Engineer: The starting design is a 63-residue minibinder against a C6 finger domain-containing protein from the Colletotrichum spaethianum species complex.

Target: MAATSSATHVQSPSEQIPRPSDSRYTEELSQQLQAWSDLIPGSVRPDFDAGNASEHDAIILLRFHAAGDIIFRPTLISVLRRSALEPCDAESIDKATRCLHHCRAYLSIVELRAQAPHASLEITLHSALAAILLLTRAALSSWLCEKREVEGIELLQEQTIHLLRKWAFTGSSIEAMLNVALSIREKYNLLK

Starting design: MRRRRRSSSEVREWEKRFNRLLKKIVKYHKRARKENGDDDSSEGVILDYLFELFYFFFLESFR

The predicted pose of the binder on its target:
């Protein structure tokens, strides 16, 4: 029973942090992220067309999508917890879908960036694992399973597993990530 | 030719703006996770770990 949730006011005039379900704050953060993206200096502006992602362009796109994911992730998780019998309002579904969009875009960029070793490979693969976890959970959700963002989830799982396996040397942290990804696929196959 | 010293300074200021924004996003996310009870689930723990690695990569990896 979620009675009296978030009704308490905390007086913190100089550093007030809006409540997690405050839809206006997530929109404000998203607008600030978009403004940051719009202000990209011309010398470093990424080409948002697919297939033209230099190393620098990929880092910028990864930052943008990772930040977008994090902004909307609490809303996505809230929707994922809902059963088919617990209605979600359209605004929550929209924000959850925006999170999924960022996750999917992140995976496409990771596929391009993780073909050769580089200093940020491990962190990039960790974020890919987070993205495939969220997308897989959404593919099982009554509210999100029909979204374009989760189309072809089994292929996305295989692509992510293949990429992790490429770098999963015995005893490495990436090997642990691979084992998690395999568990995600197994659980998906049991529940689909 | 596109070799400009001025663009390096613009890039640094632009990156500082991202870092400030990212701190706001992280603070919101941590509060939202706690208020939603997500810190008690195994998925929440995994996502928090991956989020912290991402955060440190984009704020500290270039020192």
């Amino acid at each position: 029973m979620a009675a009296t949730s978030s009704a308490t006011h905390v007086q913190s005039p100089s550093e007030q942090i809006p409540r997690p379900s405050d839809s206006r704050y997530t929109e404000e953060l998203s607008q600030q992220l978009q403004a940051w993206s719009d202000l990209i200096p011309g010398s470093v502006r990424p080409d948002f067309d697919a297939g033209n992602a230099s190393e620098h362009d990929a880092i910028i796109l990864l930052r943008f999508h990772a930040a977008g994911d994090i902004i909307f992730r609490p809303t996505l998780i809230s929707v994922l917890r809902r059963s088919a019998l617990e209605p979600c309002d359209a605004e929550s579904i929209d924000k959850a879908t925006r999170c999924l969009h960022h996750c999917r875009a992140y995976l496409s960029i990771v596929e391009l960036r993780a073909q050769a070793p580089h200093a940020s490979l491990e962190i990039t693969l960790h974020s890919a694992l987070a993205a495939i976890l969220l997308l897989t959970r959404a593919a099982l959700s009554s509210w999100l399973c029909e979204k374009r963002e989760v189309e072809g989830i089994e292929l996305l799982q295989e692509q992510t597993i293949h990429l992790l396996r490429k770098w999963a040397f015995t005893g490495s942290s990436i090997e642990a990530m691979l084992n998690v990804a395999l568990s995600i696929r197994e659980k998906y196959n049991l529940l689909k | 030719m596109r070799r400009r010293r001025r663009s390096s300074s613009e890039v640094r200021e632009w990156e500082k703006r991202f870092n400030r924004l990212l701190k706001k996003i992280v603070k919101y996310h941590k509060r939202a996770r706690k208020e939603n009870g997500d810190d008690d689930s195994s998925e929440g723990v995994i996502l928090d770990y991956l989020f912290e690695l991402f955060y440190f990569f984009f704020l500290e990896s270039f020192r």

How does it sit?

Analyst: Every structure and outcome here is a computed view of the interface, with no lab measurement behind it. Two binder helices lie against a largely helical surface. On the first, Trp14 nestles among the target's Trp36, Leu39, Ile40, Pro41, Val44 and Ile60, while Phe18, Leu21, Ile25 and Tyr28 continue a hydrophobic stripe. The second runs from the target's Arg137, past His126, to Arg63.

Engineer: True or false: p.Phe57Asp is predicted to bind less tightly than the starting design.

Analyst: False; it is predicted to bind more tightly, and becomes the parent, the best design so far. On the second helix, Phe57 rests against the target's Ser120 and Ile123, whereas aspartate only grazes Ser120 and the binder repositions. A small polar group may suit this spot, though the contacts alone don't explain the gain.

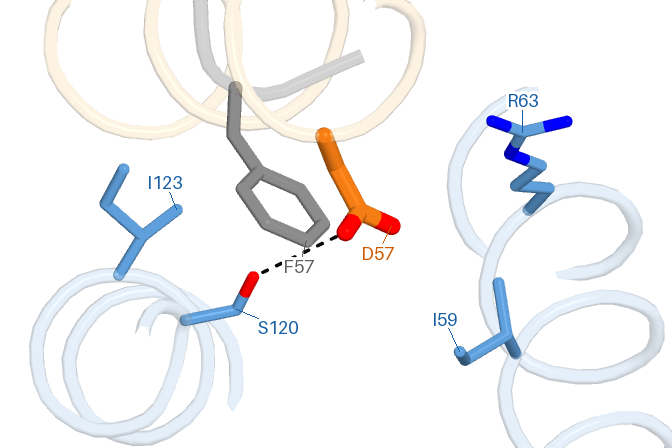
Binder change p.Phe57Asp near the target's Ile59, Arg63, Ser120 and Ile123, with the old side chain gray, the new one orange and target residues blue. Each close-up shows one of several predicted models, with close polar atoms joined by dashes; some don't hold up in repeat predictions, and the text doesn't count them.

Engineer: If we introduced p.Leu53Gly, should we expect the binder to improve?

Analyst: No, expect no meaningful change, so the parent stays. Leu53, on the second helix, leans on the target's Ile123. Glycine has no side chain and keeps no lasting contact, which suggests that this one contributes little.

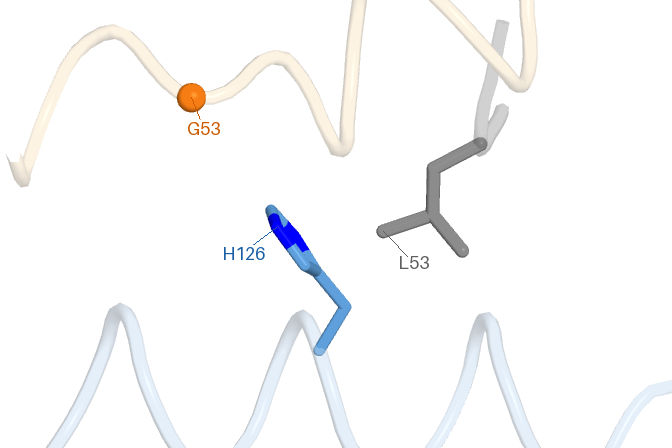
Binder change p.Leu53Gly near the target's His126, with the old binder laid onto the new pose.

Engineer: Say whether p.Tyr28Pro raises predicted binding.

Analyst: It doesn't; it lowers it sharply, and is dropped. Tyr28 lies against the target's Tyr25, Thr26 and Leu29, while proline meets Ile17 and Pro20 instead. The binder moves, and despite new contacts elsewhere, its His29 and Ala32 leave the target's Ile70, Arg73 and Pro74. Proline probably both distorts the first helix and forfeits the ring's broad surface.

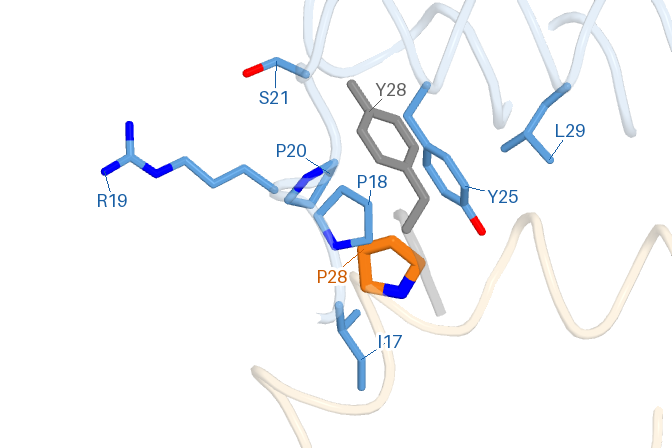
Binder change p.Tyr28Pro with the target's Ile17, Pro20, Tyr25 and Leu29.

Engineer: Is p.Ile25Asn + p.Tyr49Phe + p.Phe58Tyr likely to be harmful to binding?

Analyst: Yes, likely very harmful, and no reliable placement emerges. In the parent, Ile25 fits among the target's Leu29, Ile70 and Ile71, Tyr49 meets His126, and Phe58 brushes Arg63. A polar asparagine in that greasy patch is my suspect, as the others only lose or gain a hydroxyl, but none is isolated.

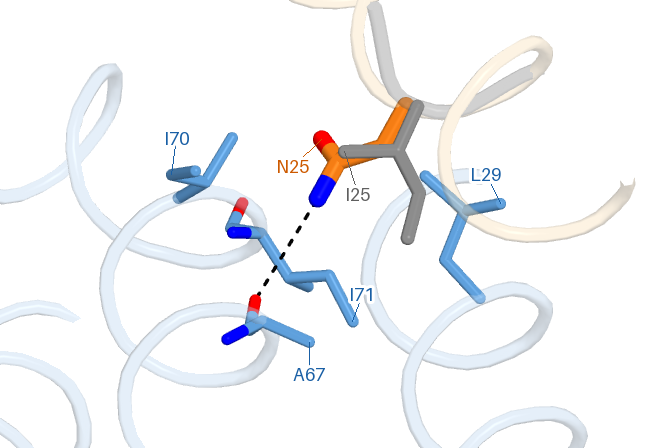
Binder change p.Ile25Asn with the target's Leu29, Ala67, Ile70 and Ile71.

Engineer: True or false: p.Phe54Leu is predicted to bind less tightly than the parent.

Analyst: False; predicted binding is roughly equal. On the second helix, Phe54 covers the target's Ala66 and Ile70. Leucine instead lies against Arg63, with a backbone hydrogen bond to it, and binder Asp57 gains a salt bridge to the target's Arg113. The contacts rearrange without evident benefit, so phenylalanine stays.

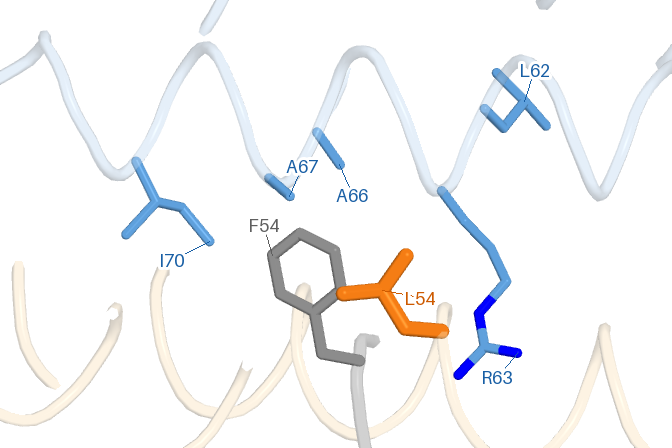
Binder change p.Phe54Leu with the target's Arg63, Ala66, Ala67 and Ile70.

Engineer: If we introduced p.Leu53Met, should we expect an improvement?

Analyst: No, expect much the same. The longer, flexible methionine keeps leucine's contact with the target's Ile123 and also reaches His126. Extra contact here seems to matter as little as losing it does.

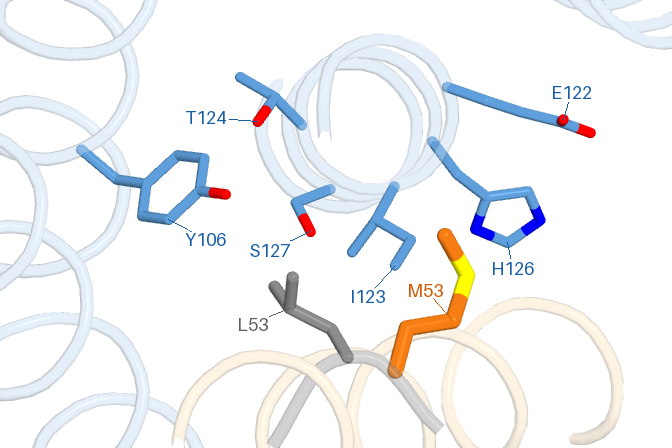
Binder change p.Leu53Met with the target's Ile123, His126 and their neighbors.

Engineer: Say whether p.Glu43Leu raises predicted binding.

Analyst: It doesn't; the prediction is flat. Glu43, early in the second helix, forms a salt bridge with the target's Arg137. Leucine gives that up and settles against Leu133 as the binder shifts. The hydrophobic contact may offset the lost charge pair; the parent stands.

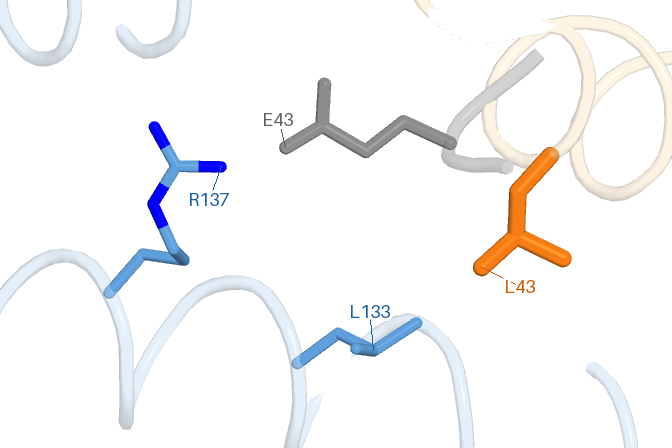
Binder change p.Glu43Leu with the target's Leu133 and Arg137.

Engineer: Is p.Leu47Lys likely to be harmful to binding?

Analyst: No, likely neutral, and it isn't kept. In this parent, Leu47 on the second helix only skims the target's Arg73. Lysine finds no stable partner, and the binder sits differently. There is apparently little to lose.

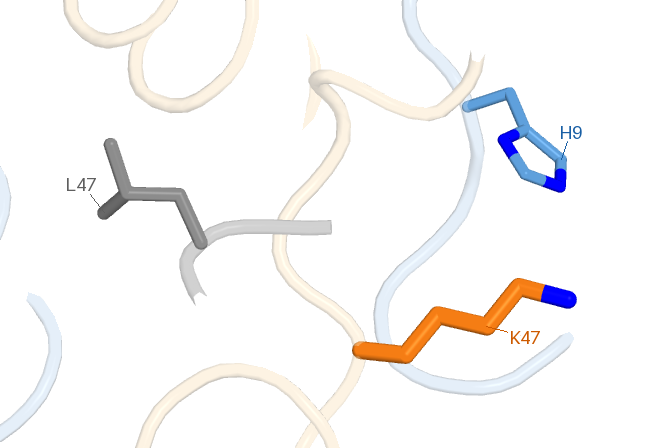
Binder change p.Leu47Lys near the target's His9, with the old binder laid onto the new pose.

Engineer: True or false: p.Phe54Thr is predicted to bind less tightly than the parent.

Analyst: False; the two are predicted to be about level. Small, polar threonine loses the ring's contacts with the target's Ala66 and Ile70, makes no lasting replacement, and the binder moves. Taken with the leucine result, this implies that the parent doesn't depend on that ring.

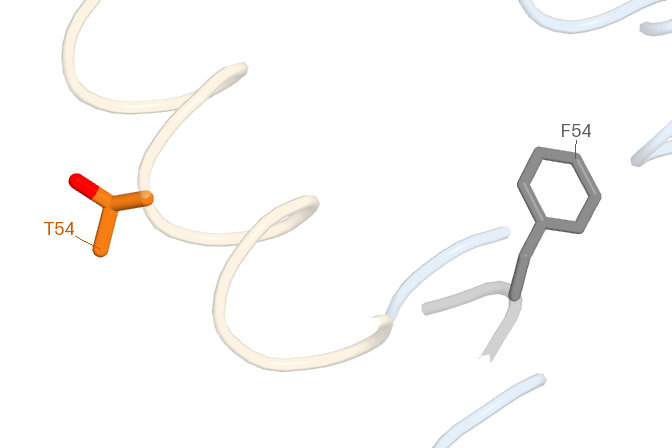
Binder change p.Phe54Thr, with the old binder laid onto the new pose and no target residue close enough to draw.

Engineer: If we introduced p.Leu53Phe, should we expect the binder to improve?

Analyst: No, expect no real difference. Phenylalanine touches the target's Ile123 as leucine does. Elsewhere, binder Glu35 pairs with the target's Arg19, and binder Ile46 meets Leu133 and Val180, without evident gain. Position 53 seems indifferent to size, and leucine remains.

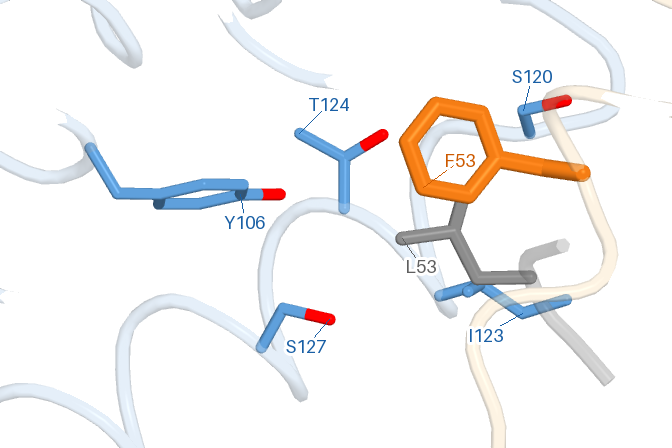
Binder change p.Leu53Phe with the target's Ser120, Ile123, Thr124 and Ser127.

Engineer: Say whether p.Leu21Asn + p.Arg31Ile + p.Glu35Asn raises predicted binding.

Analyst: It doesn't; it lowers it greatly, leaving the binder's position uncertain. All three are on the first helix. Leu21 sits against the target's Gln32 and Leu33, whereas Arg31 has no regular partner and Glu35 just brushes Ser21. Making the hydrophobic stripe polar at Leu21 is a plausible cause, though the changes can't be separated.

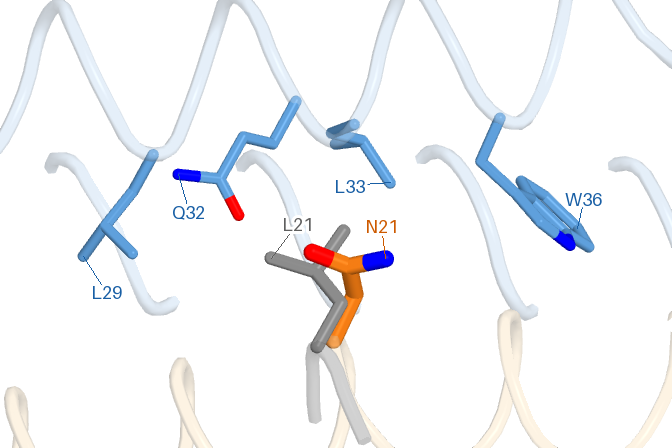
Binder change p.Leu21Asn with the target's Leu29, Gln32, Leu33 and Trp36, the variant laid onto the earlier design's pose.

Engineer: Is p.Ile25Leu + p.Ala32Val + p.Leu50Gln likely to be harmful to binding?

Analyst: No, likely beneficial, and this becomes the parent. Leu25 keeps the target's Ile70 and Ile71 but releases Leu29, which binder Leu21 picks up. Val32 meets the target's Pro74, as alanine does. On the second helix, Leu50 hardly reaches the target's Ser127 and Ala130, while glutamine lies against both, plus His126, and hydrogen-bonds to Arg73 and Ser127. An amide suits those polar partners, but credit belongs to the set.

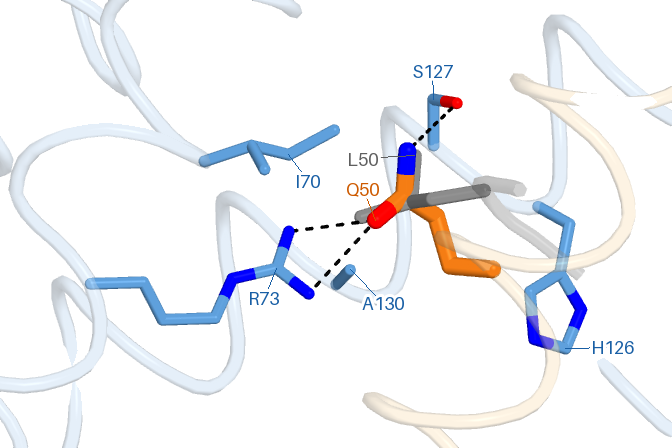
Binder change p.Leu50Gln with the target's Ile70, Arg73, His126, Ser127 and Ala130.

Engineer: True or false: p.Trp14Leu is predicted to bind less tightly than the parent.

Analyst: True, it is predicted to bind less tightly, so tryptophan stays. Leucine retains the target's Trp36 and Ile40 but loses Leu39, Pro41, Val44 and Ile60, along with the ring's hydrogen bond to the backbone of Trp36. It is probably too small for this pocket, and its side chain cannot donate that bond.

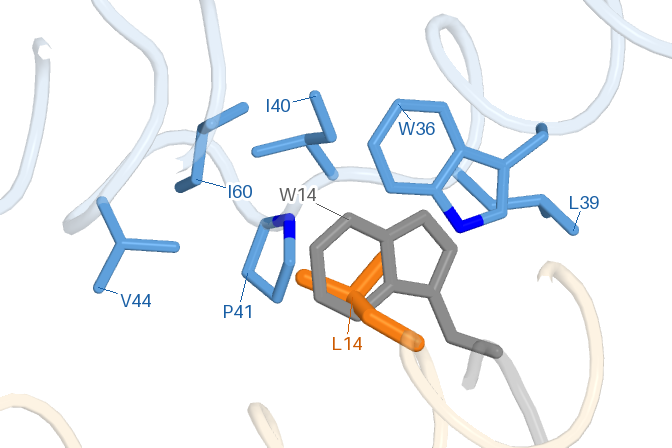
Binder change p.Trp14Leu with the target's Trp36, Leu39, Ile40, Pro41, Val44 and Ile60.

Engineer: If we introduced p.His29Gln + p.Gln50Leu + p.Phe54Trp, should we expect an improvement?

Analyst: No, expect a steep decline. On the first helix, His29 touches the target's Pro74 and hydrogen-bonds to the backbone of Ile70; glutamine merely grazes Ile70. Leu50 keeps the target's His126 but loses the bonds to Arg73 and Ser127. Trp54 stays by the target's Arg63 and Ala66, trading Ile70 for Ala67. The lost hydrogen bonds could explain it, but so could tryptophan's bulk.

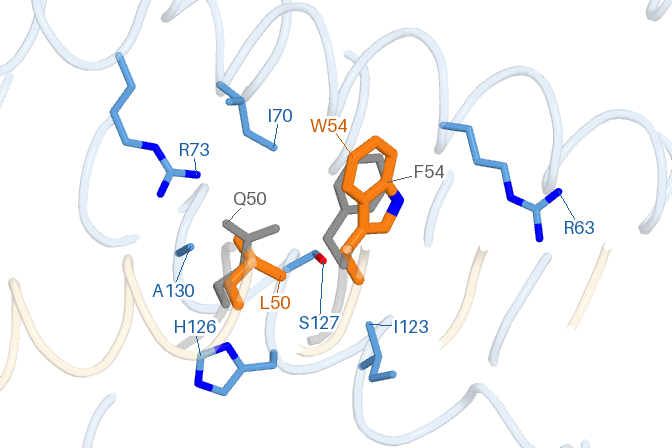
Binder changes p.Phe54Trp + p.Gln50Leu with the target's Arg63, Ile70, Arg73, His126 and Ser127.

Engineer: Say whether p.Leu25Phe + p.Glu35Pro + p.Glu43Asn raises predicted binding.

Analyst: It doesn't; predicted binding falls a long way, with no trustworthy arrangement. In the parent, Leu25 fits against the target's Ile70 and Ile71, Glu35 skims Gln16, and Glu43 touches Leu133 and pairs with Arg137. Phenylalanine may crowd its site, or proline may disturb the first helix. Losing the salt bridge is less suspect, given p.Glu43Leu, though that has a different parent.

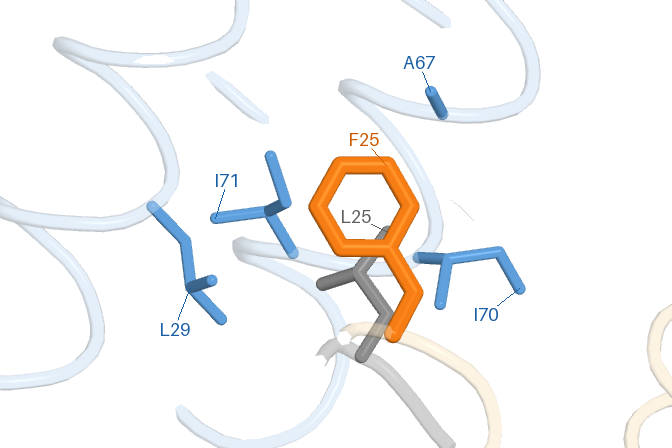
Binder change p.Leu25Phe with the target's Leu29, Ala67, Ile70 and Ile71.

Engineer: Is p.Phe62Leu likely to be harmful to binding?

Analyst: No, likely beneficial, and it is carried forward as the parent. Position 62 is at the end of the second helix, where neither side chain holds a consistent target contact. The contacts therefore don't explain the gain.

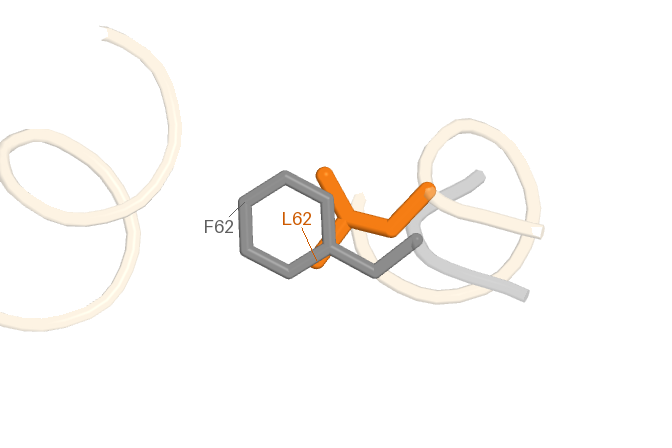
Binder change p.Phe62Leu, with no target residue close enough to draw.

Engineer: True or false: p.Lys16Glu + p.Tyr28Met + p.Phe58Gln is predicted to bind less tightly than the parent.

Analyst: True, far less tightly in the prediction. Position 16 stays clear of the target either way. Met28 keeps the target's Tyr25 but exchanges Thr26 and Pro74 for Pro20, Ile70 and Ile71. Gln58 hydrogen-bonds to the target's Arg63, where phenylalanine simply rests, while binder Ser61 loses its own bond there. Losing the Tyr28 ring would fit the proline result, but blame remains uncertain.

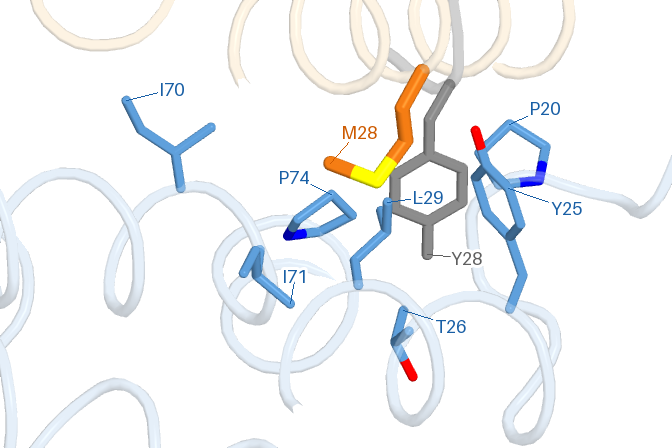
Binder change p.Tyr28Met with the target's Pro20, Tyr25, Thr26, Ile70, Ile71 and Pro74.

Engineer: Which design is best overall?

Analyst: The one carrying p.Ile25Leu + p.Ala32Val + p.Leu50Gln + p.Phe57Asp + p.Phe62Leu. It is predicted to bind far better than the start, with a confidently modelled interface in which Asp57 now hydrogen-bonds to the target's Ser120.

Final design: MRRRRRSSSEVREWEKRFNRLLKKLVKYHKRVRKENGDDDSSEGVILDYQFELFYFDFLESLR

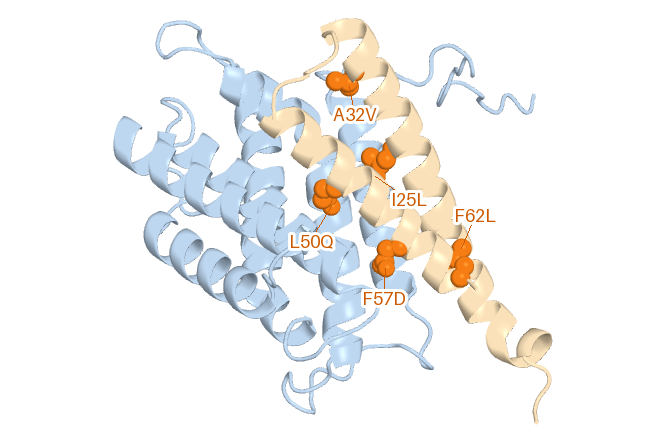
The whole final complex, with the target pale blue, the binder pale orange and side chains that differ from the start as orange spheres.

Engineer: What does this target want from a binder?

Analyst: The predictions favor a hydrophobic stripe on the binder's first helix. Keep the large Trp14 in the pocket by the target's Trp36, and Tyr28 against the target's Tyr25 and Thr26. Between them, the best design has Phe18, which is never varied, and aliphatic residues at 21 and 25, facing the target's Leu29, Leu33, Ile70 and Ile71.

They also favor selected polar side chains: Asp57 near the target's Ser120 and, on evidence from combined changes only, Gln50 bonding to Arg73 and Ser127, and His29 bonding to the backbone of Ile70. Leucine beats phenylalanine at binder position 62 for unclear reasons, while 43, 47, 53 and 54 tolerate the single changes tried.

Avoid shrinking Trp14 or putting proline at 28. Be wary of asparagine at 21 or 25, phenylalanine at 25, methionine at 28, proline at 35 and tryptophan at 54, though each is predicted to fare badly only in company with other changes.